# Reading a minibinder's interface with a bacterial isomerase

The binder covers a largely helical surface of 5-carboxymethyl-2-hydroxymuconate isomerase from Alphaproteobacteria, where acidic side chains border a patch of alanines, valines and phenylalanine.

Target: MPHLSIQYSPQLDQSHDIKALCEQLGEVMVETGVFPRAGVRVRAFPAHHEFVADGHPDNAFVAMQAFVGAGRSLEDKQGAGSAIYAVAEAFFSDRLAGGHFLLSFEIFENDPALSWKRNTILPRLKVEAEPR

Starting 80-residue minibinder: SMRELEERYDRILEEALERVGDPEDRERIRRYVRRFYRRVLRPAAEQSARVDLELFDDMARRIVDFLVRRLLRRLAAADD

Folding the sequences together gives this model.
């Protein structure tokens, strides 16, 4: 089950809707066709303390990490990753046009021997999708 | 404007679809990839105060190329 973790400079809350960012990133994870909706989750954490590059006070960052299960091809992971990153690029296009912004994204694949999960959302969604 | 972004996205999509010979496949892929713009890319771009058109074109090409290739593989597998 894939999930996306985001850490970001809190100044961005003044100019960007980070809740909307989480929603848009959740949608791209599903809409690429690589990840099923029922397991997708996205969350963002403002950095209470930070240092970015040269320490300029206008510097801000967004760092994103996806944790995905095994079994997907490298091509699918790269394509999904490129699409996820592109949505973030669109969202922060104004910041990327300046000189005080760092955006990064990495994908980490879980070892199936070291992953535990129980999903009660998936069966609920299957029941709700059935015709009456 | 959001209209200009949509026009650019559609142009990039039509260029990518030139590689797709089957008209039915072209229409299925076009519908899916346009929906992706509407549901995902447009709302993300609307959150930015301005959108760099060169950056937009670059990321749109990456998304469109991936989605078209993935959908062609899925359509080919369904025909097997």
């Amino acid at each position: 089950m894939p999930h996306l973790s985001i850490q970001y400079s809190p100044q961005l809350d003044q100019s960007h809707d980070i809740k909307a960012l989480c929603e848009q990133l959740g949608e791209v994870m599903v809409e690429t066709g690589v990840f099923p909706r029922a397991g997708v989750r996205v969350r963002a954490f403002p950095a209470h303390h930070e240092f970015v590059a040269d320490g300029h006070p206008d510097n801000a960052f967004v760092a994103m990490q996806a944790f995905v299960g095994a079994g997907r091809s490298l091509e699918d992971k790269q394509g999904a990753g490129s699409a996820i990153y592109a949505v973030a690029e669109a969202f922060f296009s104004d910041r990327l046009a300046g000189g005080h912004f760092l955006l990064s994204f990495e994908i980490f694949e879980n070892d199936p021997a070291l992953s535990w999960k129980r999903n009660t959302i998936l069966p609920r969604l299957k029941v709700e999708a059935e015709p009456r | 404007s959001m209209r200009e972004l949509e026009e650019r996205y559609d142009r990039i999509l039509e260029e990518a679809l030139e590689r797709v010979g089957d008209p039915e496949d072209r229409e299925r892929i076009r519908r899916y990839v346009r929906r992706f713009y509407r549901r995902v890319l447009r709302p993300a771009a609307e959150q930015s105060a301005r959108v760099d058109l060169e950056l937009f074109d670059d990321m749109a090409r990456r998304i469109v190329d991936f989605l078209v290739r993935r959908l062609l593989r899925r359509l080919a597998a369904a025909d097997d």

All structures and effects of sequence changes here are inferred by computation, not measured. Each mutant is compared with the parent sequence, the best design so far. Replacements are always in the binder, and the residues they contact are the target's.

## 1. R39K

R39, in the binder's second helix, forms salt bridges with target E27 and E31. Does R39K impair binding?

Prediction: No, binding is left intact, and the parent sequence stays. Lysine keeps both bridges, so either positive side chain seems to serve.

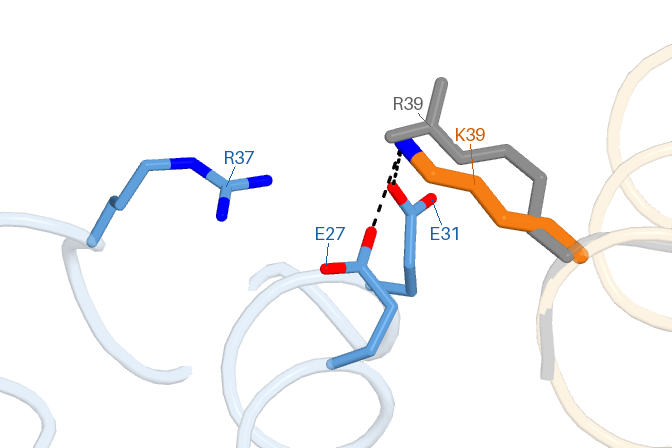
R39K near E27, E31 and R37, with the old side chain gray, the new one orange and target residues blue. Only one of the repeated predictions is pictured each time, with dashes for its possible hydrogen bonds; a bond that most other predictions lack is treated as absent in the text.

## 2. R50S and I63K

Binder loop residue R50 makes a backbone hydrogen bond with target D94, while I63, in the third helix, rests on A83 and A86. Is binding up, down or flat after R50S and I63K?

Prediction: Down, with no reliable bound structure. A charge against alanines may be costly, but the two replacements cannot be judged separately.

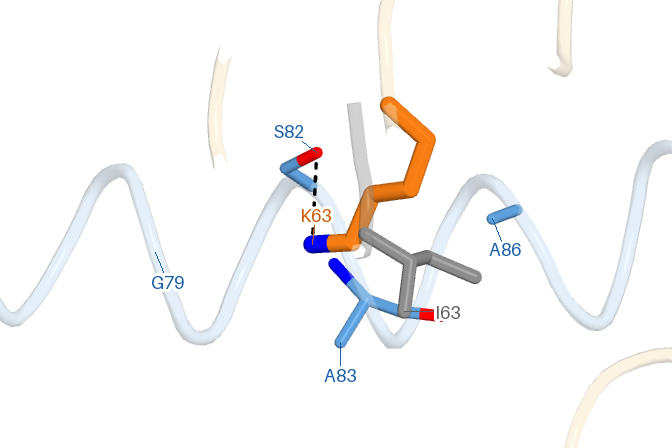
I63K near target S82, A83 and A86.

## 3. Q47S

Q47, late in the second helix, leans on target F91. Does Q47S compromise binding?

Prediction: No, binding is about the same. Serine still touches F91 and adds a hydrogen bond to Q24, suggesting that a long side chain is optional.

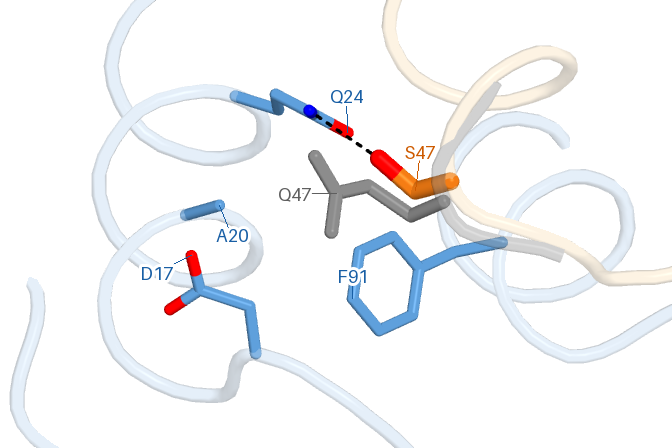
Q47S near target Q24 and F91.

## 4. F66N

F66, in the third helix, lies against target T32, G79 and A80. Is F66N better, worse or a tie?

Prediction: A tie, so it is not kept. Asparagine touches only G79, so the ring's broader contact apparently adds little.

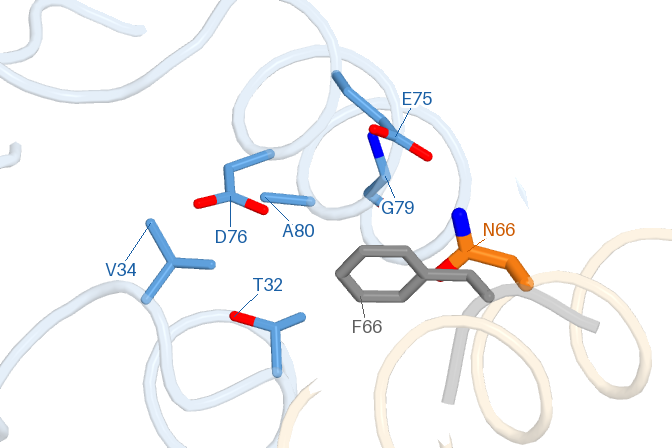
F66N near target T32, G79 and A80.

## 5. R35M, Q47A and R73F

Binder R35 pairs with target E31, Q47 touches F91, and R73 pairs with E75 and D76. Is a mutant with R35M, Q47A and R73F worth pursuing?

Prediction: No, it binds worse and has no dependable pose. Removing positive charge at two acidic sites may contribute, though no single replacement can be blamed.

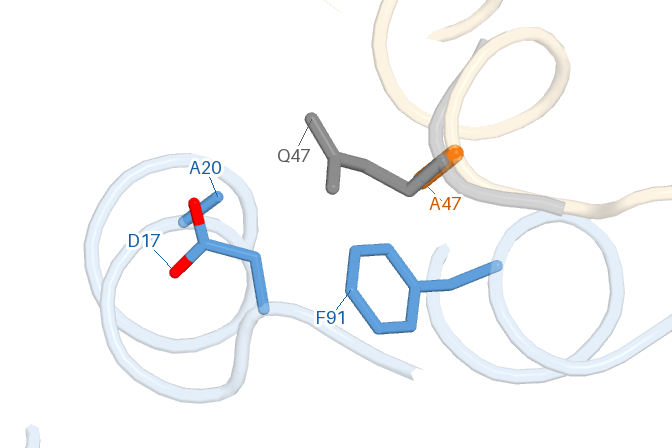
Q47A near target D17, A20 and F91.

## 6. P43K

P43, in the second helix, sits against target Q24. Would P43K cost the binder its grip?

Prediction: No, its grip stays about the same. Lysine keeps the contact and adds a hydrogen bond through its backbone, without evident benefit.

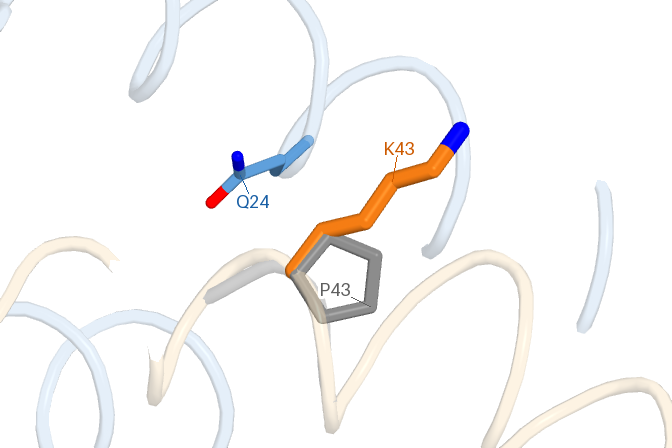
P43K beside target Q24.

## 7. V51F, R62Y and L67T

Binder V51 touches target S93, R62 pairs with E89, and L67 only grazes E31 and T32. Do V51F, R62Y and L67T impair binding?

Prediction: Yes, severely, and no convincing complex emerges. New rings might crowd the interface, or threonine might weaken the binder's core, but the cause is unresolved.

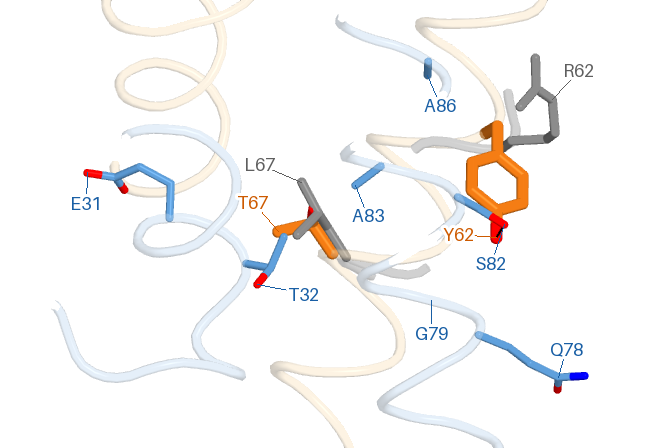
R62Y and L67T near target E31, T32, S82 and A86.

## 8. D52L

Binder loop residue D52 hydrogen-bonds through its backbone to target S93. Is binding up, down or flat after D52L?

Prediction: Flat. Leucine adds contact with A97, and the hydrogen bond survives, presumably because it needs no particular side chain.

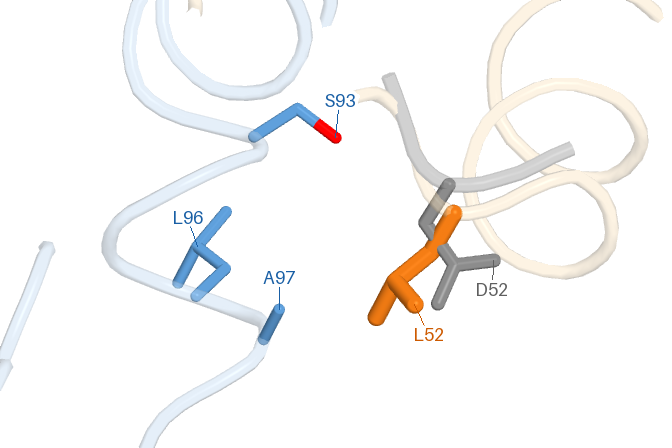
D52L near target S93, L96 and A97.

## 9. S48N, A49S and R62H

Binder loop residues S48 and A49 hydrogen-bond to target D94, and R62 pairs with E89. Do S48N, A49S and R62H compromise binding?

Prediction: No, binding is roughly unchanged. N48 bonds to both S93 and D94, perhaps offsetting the loss of steady contacts at positions 49 and 62.

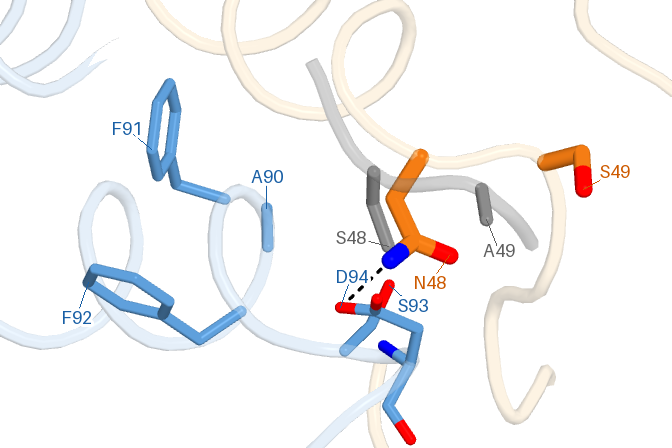
S48N and A49S near target S93 and D94.

## 10. R73E

R73, late in the third helix, forms salt bridges with target E75 and D76. Is R73E better, worse or a tie?

Prediction: A tie, so the starting design remains the parent sequence. Glutamate loses both bridges and brings a like charge near D76, which suggests these pairs contribute little.

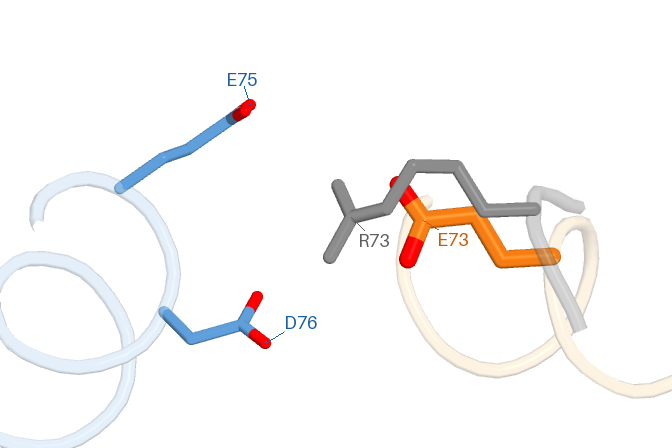
R73E near target E75 and D76.

## 11. M59V

M59, in the third helix, lies across target A86, E89 and A90. Is M59V worth pursuing?

Prediction: Yes, it binds better and becomes the parent sequence. Valine keeps A86 and E89, while binder L55 now reaches E89 too. A compact side chain may let the helices sit together more comfortably.

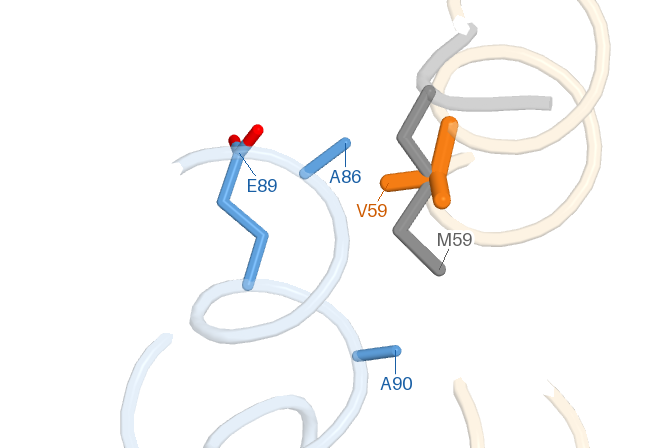
M59V near target A86, E89 and A90.

## 12. V40Q, D52P and F66Y

Binder V40 touches target E27, V28 and V87, D52 bonds to S93, and F66 covers T32, G79 and A80. Would V40Q, D52P and F66Y loosen the grip?

Prediction: No, it tightens, and all three carry forward. Q40 hydrogen-bonds to the V28 backbone, P52 rests on S93 and A97, and Y66 bonds to the backbones of E75 and G79. Which replacement helps is unknown.

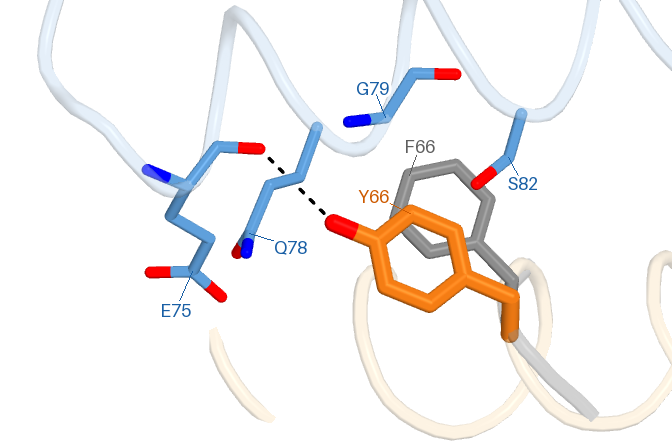
F66Y near target E75, Q78, G79 and S82, with the old binder laid onto the new pose.

## 13. Y66N

Besides its two hydrogen bonds, binder Y66 presses against target Q78, G79 and S82. Does Y66N impair binding?

Prediction: No, it improves binding and joins the parent sequence. Asparagine touches only S82, while binder I63 gains contact with A83. Less bulk may ease the fit, but asparagine merely tied with phenylalanine earlier, so the benefit may depend on its surroundings or on removing tyrosine.

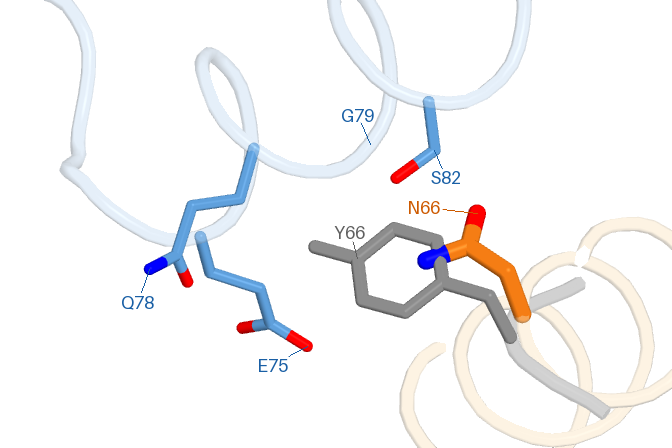
Y66N near target Q78, G79 and S82.

## 14. A44G, L55V and R73P

Binder A44 nestles against target V87, A90 and F91, L55 touches S93 and L96, and R73 pairs with E75. Is binding up, down or flat after A44G, L55V and R73P?

Prediction: Sharply down, with no trustworthy pose. Glycine and proline can destabilize helices, and two nonpolar side chains shrink, so several causes are plausible.

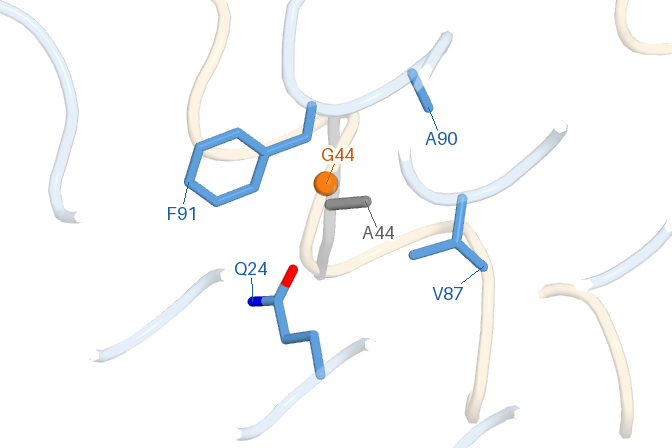
A44G near target V87, A90 and F91, with the mutant laid onto the earlier design's pose.

## 15. Q40T

Q40, in the second helix, bonds to the backbone of target V28 and lies against V28 and E31. Does Q40T compromise binding?

Prediction: Yes, badly. Threonine touches only Q24, and binder F36 and L41 lose their contacts with A83 and A86. This short polar side chain seems to offer neither glutamine's reach nor the original valine's nonpolar surface.

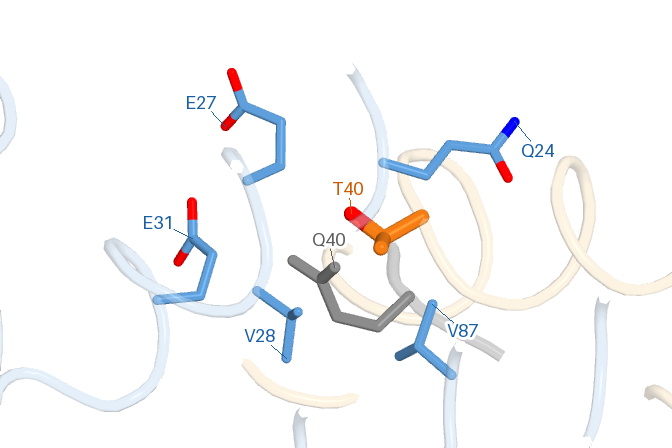
Q40T near target Q24, V28 and E31.

## 16. Q40Y and I63L

Binder Q40 again starts against target V28 and E31, while I63 touches S82, A83 and A86. Is a mutant with Q40Y and I63L better, worse or a tie?

Prediction: Better, and both are kept. Y40 spans E27, V28 and E31 and hydrogen-bonds to E31, while L63 stays on the two alanines. Tyrosine's broad ring and polar tip plausibly suit this mixed surface, but leucine may share the credit.

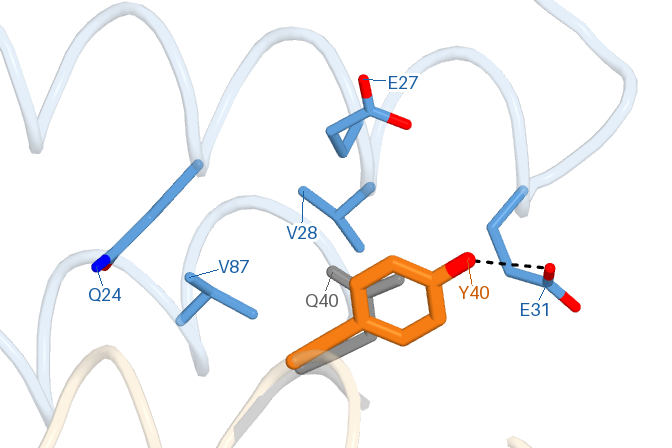
Q40Y near target E27, V28 and E31.

## What this target wants

The best design carries V40Y, D52P, M59V, I63L and F66N. It has a confidently modelled interface and is predicted to bind far better than the start.

Final sequence: SMRELEERYDRILEEALERVGDPEDRERIRRYVRRFYRRYLRPAAEQSARVPLELFDDVARRLVDNLVRRLLRRLAAADD

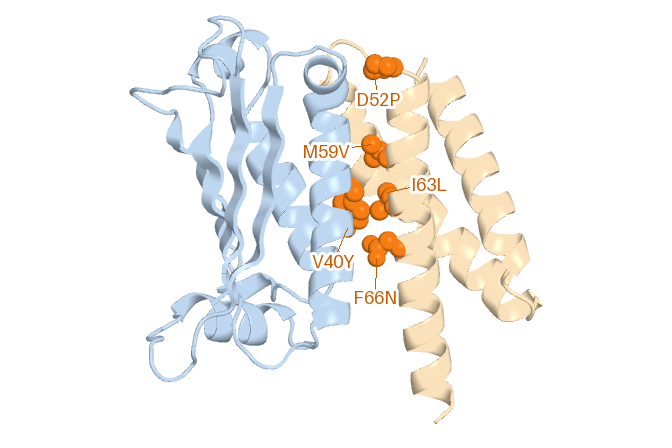
The final complex, with the target pale blue, the binder pale orange and side chains that differ from the start as orange spheres.

The predictions favor a long side chain with a hydrogen-bonding tip at binder position 40, reaching target V28 and E31 alongside binder Y32 and F36. They also favor modest nonpolar residues on the target's alanine-rich helix: A44 by V87, A90 and F91, V59 by A86, and L63 by A83. Asparagine suffices at 66. The binder's loop holds target D94 through positions 48 to 50, largely with backbone hydrogen bonds, while V51, P52 and L55 cover S93.

Binder positions 39, 43, 47 and 73 each accept a replacement with little predicted effect. The clearest thing to avoid is threonine at 40. Lysine at 63 and new glycines or prolines within helices also warrant caution, though they appear only in combinations.